Minibinder variants against Regulator of microtubule dynamics protein 1

The target is Regulator of microtubule dynamics protein 1, from Neoptera.

Target sequence: MQHLIFEAHDIIQRALQCDASHFAVHKWCSVLLDARAACEGVTERINQLVNVKNHMLKAIELNPKDATTLHMLGVWCFSITDMPWYQRQIARTFFATPPTSTYEEALQFFSKAEEVDPQFYSQNLLMLGKTYLRINDIENARHYLYLASTYPTHTDDDIKAKKEASDILKEIKTN

Starting binder sequence: NEEEEDERQVEEIGEVFRLMGISPEVVELWKEAMRKAVKLRPLFEKSPYRGAFKIDAAKARRILEALRAQ

Co-folded model of the target and the binder:
Amino acid sequence: MQHLIFEAHDIIQRALQCDASHFAVHKWCSVLLDARAACEGVTERINQLVNVKNHMLKAIELNPKDATTLHMLGVWCFSITDMPWYQRQIARTFFATPPTSTYEEALQFFSKAEEVDPQFYSQNLLMLGKTYLRINDIENARHYLYLASTYPTHTDDDIKAKKEASDILKEIKTN
Amino acid sequence: NEEEEDERQVEEIGEVFRLMGISPEVVELWKEAMRKAVKLRPLFEKSPYRGAFKIDAAKARRILEALRAQ
């Protein structure tokens, strides 16, 4: 089972060797590398965090207006900042200086994704709302959560974003 | 079905890559990689970045439809 995702990652690495100058190759290297590492478990996923981010950064350097990669960088930043203490201890086994981020850095990437391609992805709207909550900006949080909760539903990701955004909005009202 | 839709999406994204100037060799490697990844949907879907495929598929369809309308 897992060998097929390793094969997919190996094949995309061959594509990278053929053309390292196109942003799409770096973008998909980052996606497949993280997917491979996730299949191996939390420890390997943490081990690959910097490599995954570096591919995303190269993709944005080569195409600064790719909303998908900007969103993925936002997710990376949010996840690092939200990382529980025990996972941070695992990171110290692989890095002299473990990777860090902030919710403000995540917000910058999610906001850039929204700017370059407005409302392209319901999950980006959801993440904008969640990130504004982490920063304690309730007005902007409510705004983007509302947009996610009313997003036209076409995919499973849209269904999930709508449900989570709606639940969070109910929490904000009662508090 | 889901397998047929996945294959259509891989082909549509690949066509947009060709239009963007990515060489046929690299596009075919990308398609081969993605066909393996989507067959392992439970493992691929564990990544928080898995949504990139569906986003790119939607964008590819919009681009290709816009080109046919010209």

All structures and binding effects described here are computed, not measured.

1. Leu40→Asp raises predicted affinity sharply over the starting binder. In this binder loop, leucine lies against target Met1, Leu4 and Ile5. Aspartate stays against Leu4 and Ile5 and also hydrogen-bonds to their backbone. These residues sit near the start of a target helix, where free backbone amides suit a carboxylate, so helix capping is a likely explanation. This mutant becomes the running best.

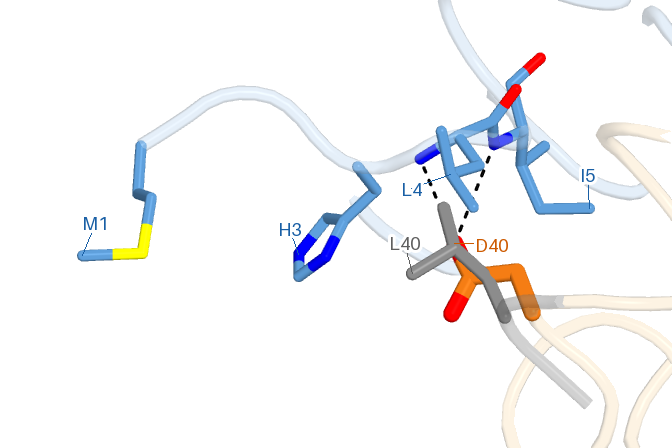
Binder Leu40→Asp beside target Met1, His3, Leu4 and Ile5, with the old side chain gray, the new one orange and target residues blue. The close-ups each come from a single predicted structure, whose polar contacts are dashed; the text goes by what most predictions agree on, which may be fewer bonds.

2. Glu25→Val with Ala33→Leu, both in binder helix 2, scores far below the running best. Valine gives up the glutamate's contact with target Cys18. Leucine keeps target Ala8 but trades Ile11 for Ile12 and Leu32, which lose their contacts with binder Trp30 and Met34, respectively. The larger side chain may be crowding out its neighbors, although neither replacement is tested alone. Both are dropped.

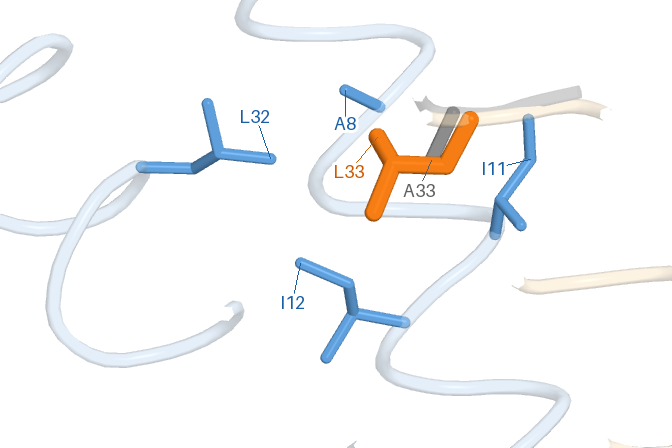
Binder Ala33→Leu among target Ala8, Ile11, Ile12 and Leu32.

3. Glu25→Ile with Leu43→Gly is predicted to be beneficial. Isoleucine only grazes target Cys18, and glycine in binder helix 3 gives up the leucine's packing against target His3 and Cys39. Nearby, however, binder Phe44 gains target Leu32, and binder Lys46 gains target Ala38 and Cys39. Removing bulk may let helix 3 settle more snugly, though the credit belongs to the pair. Both replacements join Asp40 in the running best.

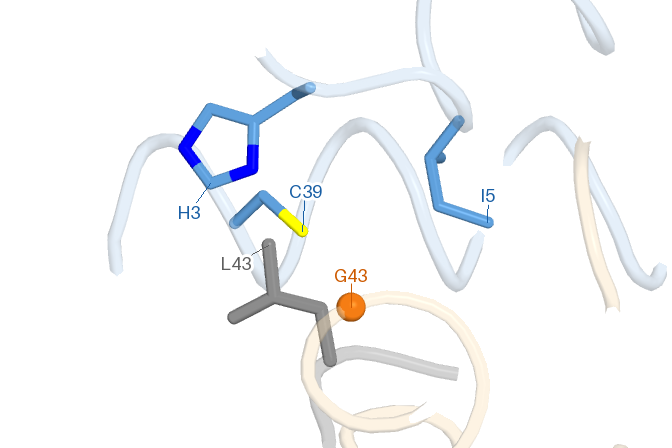
Binder Leu43→Gly near target His3, Ile5 and Cys39.

4. Val26→Ala leaves computed binding about the same. This helix 2 valine makes only glancing contact with target Ala15, Cys18, Asp19 and Val25, and alanine still brushes all but Val25. A backbone hydrogen bond appears between binder Ser23 and target Asp19 without a clear benefit. The valine seems to contribute little, and the running best is unchanged.

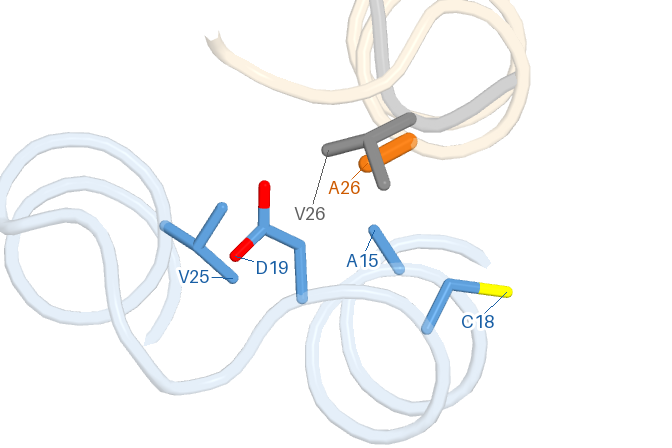
Binder Val26→Ala with target Ala15, Cys18, Asp19 and Val25.

5. Phe17→Ile with Lys59→Ile is strongly disfavored by the calculation. In binder helix 1, phenylalanine rests on target Ala24, which isoleucine hardly reaches. In helix 4, replacing lysine removes a salt bridge to target Asp117. Leaving that acid without its partner is a plausible cost, but packing against target Leu32 and Cys39 also thins, and the effects cannot be separated. Neither replacement is kept.

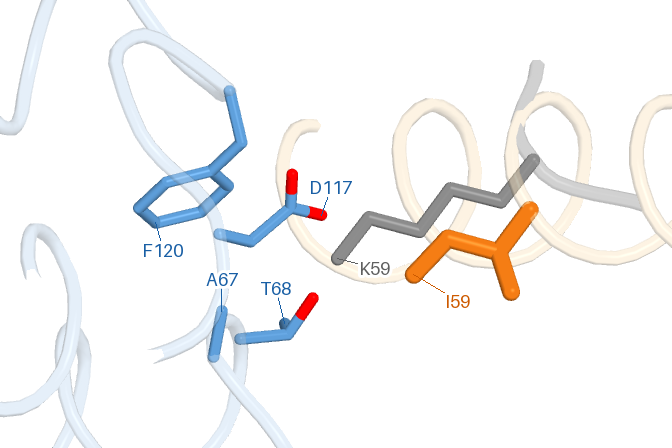
Binder Lys59→Ile near target Ala67, Thr68, Asp117 and Phe120.

6. With Ile22→Leu, Asp40→Leu, Gly43→Lys and Tyr49→Phe, predicted affinity falls steeply. Binder Leu22 keeps the contact with target His22, while binder Lys43 finds no stable partner. In helix 4, Phe49 retains the tyrosine's contacts except for target Val31. Binder Leu40 loses the hydrogen bonds to the backbone of target Leu4 and Ile5, and since this reverses the first mutant, it is the leading suspect. The running best stands.

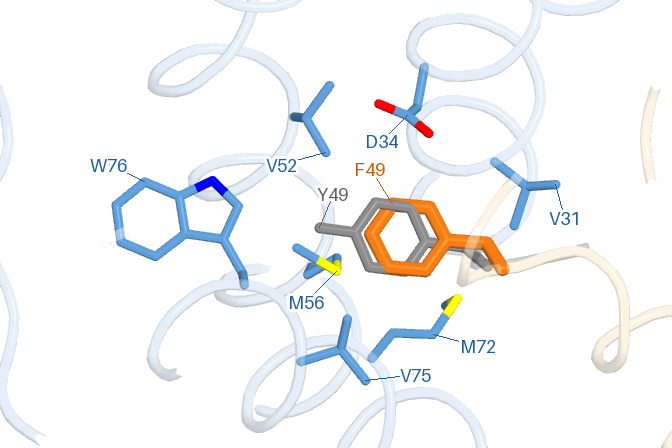
Binder Tyr49→Phe among target Val31, Asp34, Met56, Met72 and Val75.

7. Ala33→Glu sends computed binding far down. Alanine fits against target Ala8, Ile11 and Ile12, whereas glutamate holds only Ile11. Along helix 2, binder Trp30, Glu32 and Lys36 lose packing against target Ile12, Ile11 and Glu7, respectively. Taken with the Leu33 mutant, this suggests a tight, nonpolar patch with room for only a small side chain. Alanine stays.

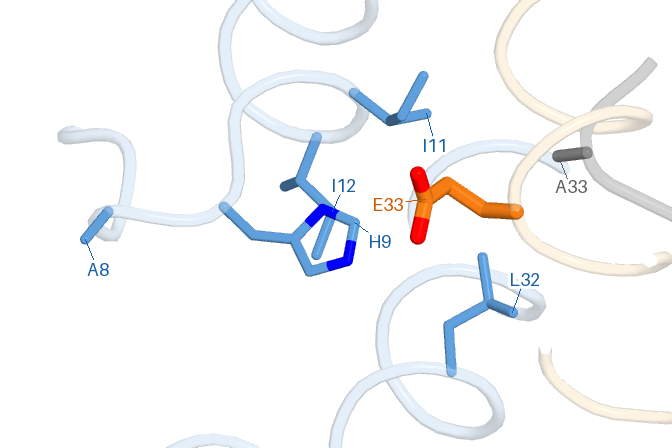
Binder Ala33→Glu with target Ala8, His9, Ile11, Ile12 and Leu32.

8. The combination of Trp30→Tyr, Lys46→Gly, Pro48→Leu and Arg50→Gln is predicted to be deleterious. Tyrosine keeps target Trp28 but no longer spans to Ile12. Binder Gly46 and Leu48 form backbone hydrogen bonds to target Arg45 and Asp34, respectively, in place of the old side-chain packing. Glutamine loses the arginine's salt bridge to target Asp157. The new hydrogen bonds apparently fail to offset the losses, though no single replacement can be blamed, and none is carried forward.

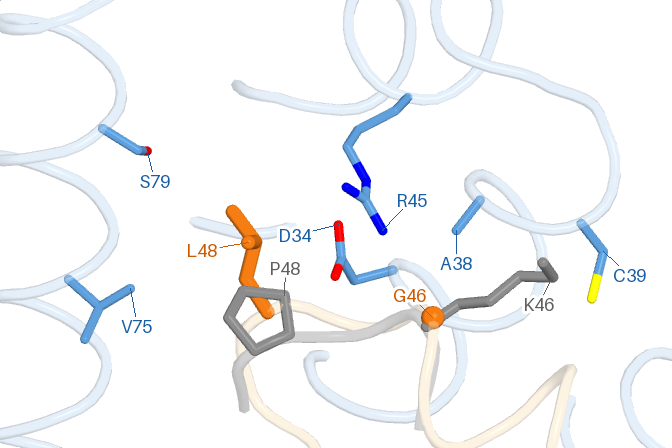
Binder Pro48→Leu and Lys46→Gly near target Asp34, Ala38, Cys39, Arg45 and Val75.

9. The mutant carrying Ala37→Val, Ser47→Met, Ala52→Leu and Phe53→Lys scores far below the running best. It cannot be placed reliably on the target, so its contacts are unknown. In the running best, binder Ser47 hydrogen-bonds to target Asp34, and binder Ala52 and Phe53 lie against target Trp28. Losing that hydroxyl, or putting bulk and charge beside the indole ring, could disrupt the fit. The mutant is set aside.

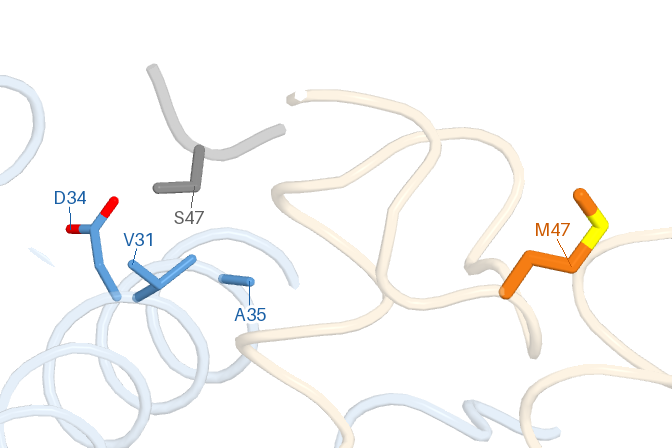
Binder Ser47→Met, laid onto the earlier design's pose, with target Val31, Asp34 and Ala35.

10. With Phe17→Tyr, Ile22→Leu, Val26→Ala and Arg50→Ala, predicted affinity rises. Tyrosine extends its packing from target Ala24 to Phe23 and Trp28, and hydrogen-bonds to Trp28. Leucine adds target Asp19 and a backbone hydrogen bond to His22, while binder Met20 and Ser23 gain backbone hydrogen bonds to the same target loop. Binder Ala26 remains in light contact, and Ala50 gives up the salt bridge to target Asp157, which thus appears dispensable here. Closer engagement of the loop may explain the gain, but only Val26→Ala has been tried alone, and it was neutral. All four replacements enter the running best.

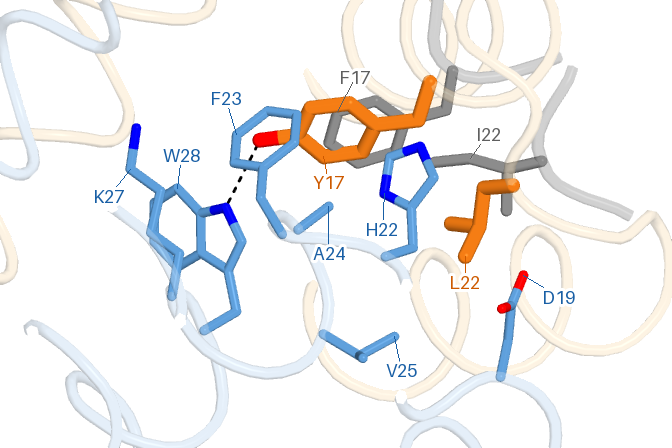
Binder Phe17→Tyr and Ile22→Leu with target Asp19, His22, Phe23, Ala24 and Trp28.

11. Ile25→Glu with Pro48→Gly is predicted to be neutral. Glutamate restores the packing against target Cys18, while glycine exchanges the proline's contacts with target Arg45 and Val75 for a backbone hydrogen bond to Asp34. Unless opposing effects cancel, both positions are tolerant, which hints that Gly43 matters more than Ile25 in the third mutant. The running best does not change.

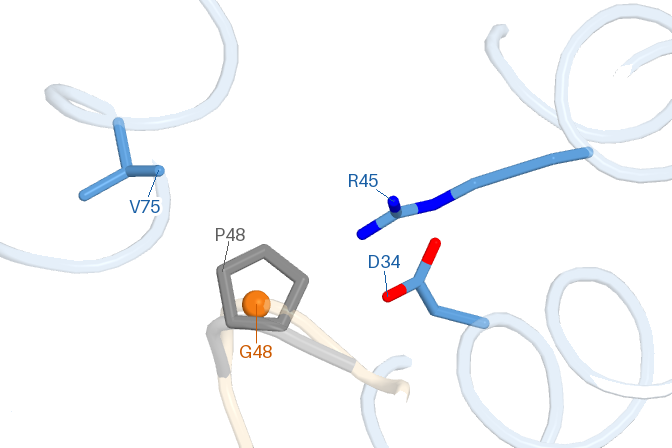
Binder Pro48→Gly beside target Asp34, Arg45 and Val75.

12. Arg18→Glu, Gly43→Ala, Lys46→Gly and Tyr49→Phe together score about level with the running best. Binder position 18 has no lasting target contact with either charge. Alanine settles against target Ile5, and glycine loses the lysine's packing against target Ala38 and Cys39. Phenylalanine keeps the tyrosine's contacts with target Val31, Asp34, Met56, Met72 and Val75, suggesting that this largely hydrophobic pocket needs the ring more than the hydroxyl. None of these replacements is adopted.

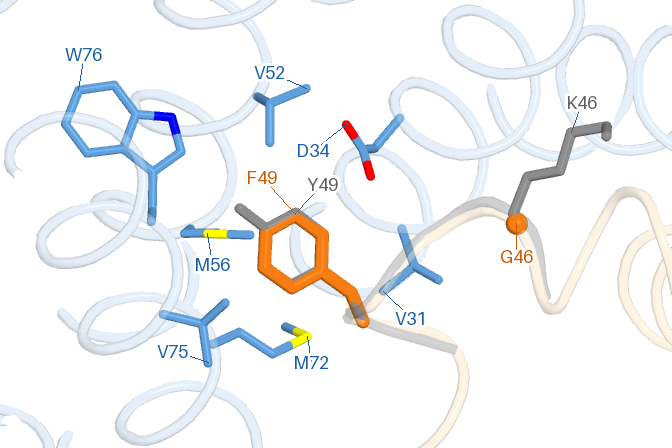
Binder Tyr49→Phe and Lys46→Gly with target Val31, Asp34, Met56, Met72 and Val75.

13. After Tyr17→Leu, Glu32→Lys, Met34→Leu and Pro42→Ala, computed binding holds roughly steady. Binder Leu17 keeps only target Ala24, losing Phe23 and the packing and hydrogen bond with Trp28. Lysine still lies against target Ile11, though close to the like charge of Arg14. Binder Leu34 keeps target Trp28, and Ala42 lets go of target Met1. The contacts do not explain why these losses cost so little, and the result cautions against crediting Tyr17 alone for the tenth mutant. The running best is retained.

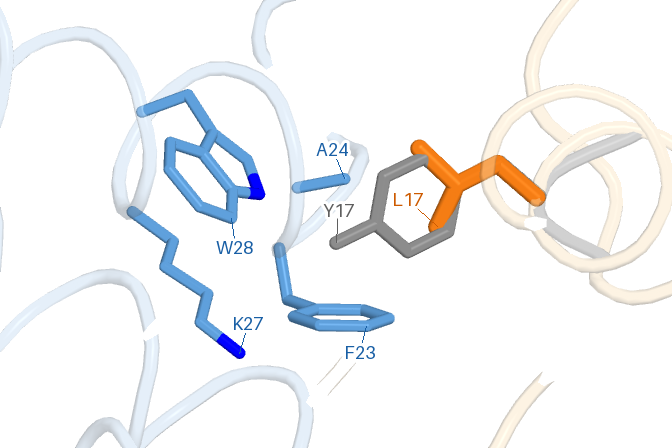
Binder Tyr17→Leu near target Phe23, Ala24, Lys27 and Trp28.

14. Glu32→Gln makes no appreciable difference to predicted affinity. Both side chains reach from binder helix 2 to target Ile11, as lysine does in the preceding mutant. The contact probably uses the aliphatic stem they share, leaving the charge at the tip unimportant. Glutamate remains in the running best.

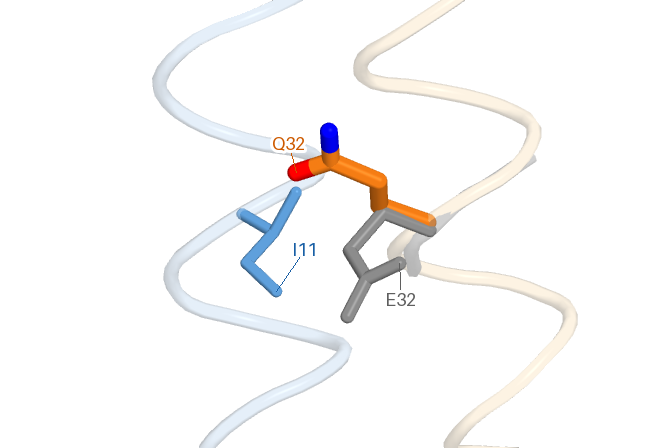
Binder Glu32→Gln beside target Ile11.

15. Met34→Ile is neither favored nor disfavored by the calculation. Isoleucine in helix 2 rests against target Trp28 as methionine does, although binder Phe44 loses its contact with target Val31. Since leucine also keeps the tryptophan contact, a medium-sized hydrophobic side chain seems sufficient here. Methionine is kept.

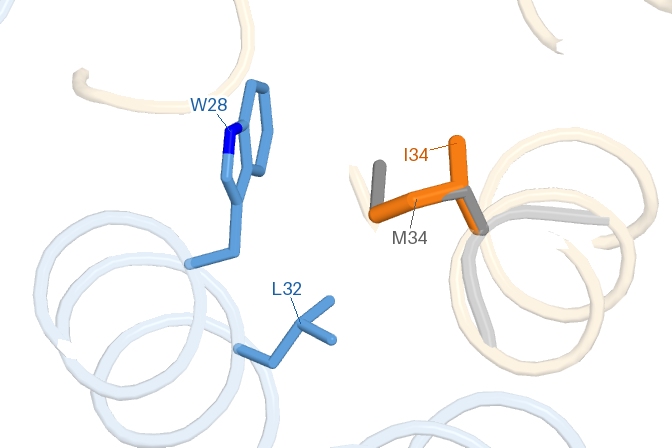
Binder Met34→Ile with target Trp28 and Leu32.

16. Tyr17→Phe, Leu22→Ser, Ser23→Arg and Asp40→Leu together are predicted to be strongly deleterious. No trustworthy bound arrangement emerges, so only the old contacts offer clues. In the running best, binder Tyr17 hydrogen-bonds to target Trp28, binder Leu22 and Ser23 hold the target loop at Asp19 and His22, and binder Asp40 sits against target Leu4 and Ile5. Leucine at binder position 40 is already disfavored, and disturbing the loop contacts may add to the cost. The mutant is discarded.

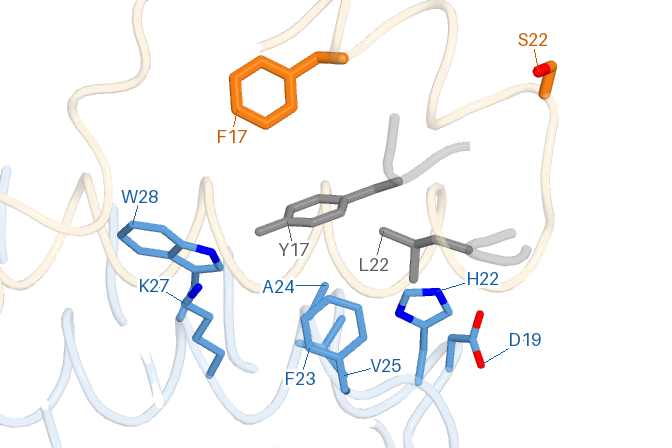
Binder Tyr17→Phe and Leu22→Ser, laid onto the earlier design's pose, with target Asp19, His22, Phe23, Ala24 and Trp28.

The best design overall is the tenth mutant, which scores far above the start and has a confidently predicted interface. It carries Phe17→Tyr, Ile22→Leu, Glu25→Ile, Val26→Ala, Leu40→Asp, Leu43→Gly and Arg50→Ala.

Final binder sequence: NEEEEDERQVEEIGEVYRLMGLSPIAVELWKEAMRKAVKDRPGFEKSPYAGAFKIDAAKARRILEALRAQ

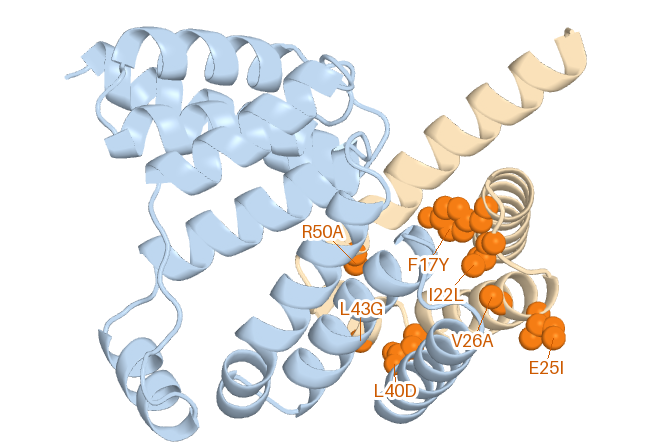
The whole final complex, with the target pale blue, the binder pale orange and the side chains that differ from the start as orange spheres.

The predictions most clearly favor aspartate at binder position 40, beside target Leu4 and Ile5, and alanine at binder position 33, against target Ala8, Ile11 and Ile12. Each preference is isolated by a single replacement. Capping remains a tentative explanation for the aspartate, because the final model retains its packing without the backbone hydrogen bonds.

With less certainty, the predictions favor hydrophobic side chains at binder positions 30, 34 and 53 around target Trp28, an aromatic ring at 49 in the pocket lined by target Met56, Met72 and Val75, and glycine or alanine at 43. The favored designs also pair binder Lys59 with target Asp117 and binder Ser47 with target Asp34, and the best one holds the target loop at Asp19 and His22 through backbone hydrogen bonds. Its modelled salt bridges from binder Lys36 and Asp56 to target Glu7 and Lys27 are untested, as is the packing of binder Leu29 and Ile55.

Binder positions 18, 25, 26 and 32 appear to leave room for variation, and position 34 accepts other aliphatic residues. The predictions argue against bulk or charge at binder position 33 and leucine at 40. From combined replacements only, they also argue against removing the salt bridge to target Asp117 or putting a charge in place of binder Phe53 beside target Trp28.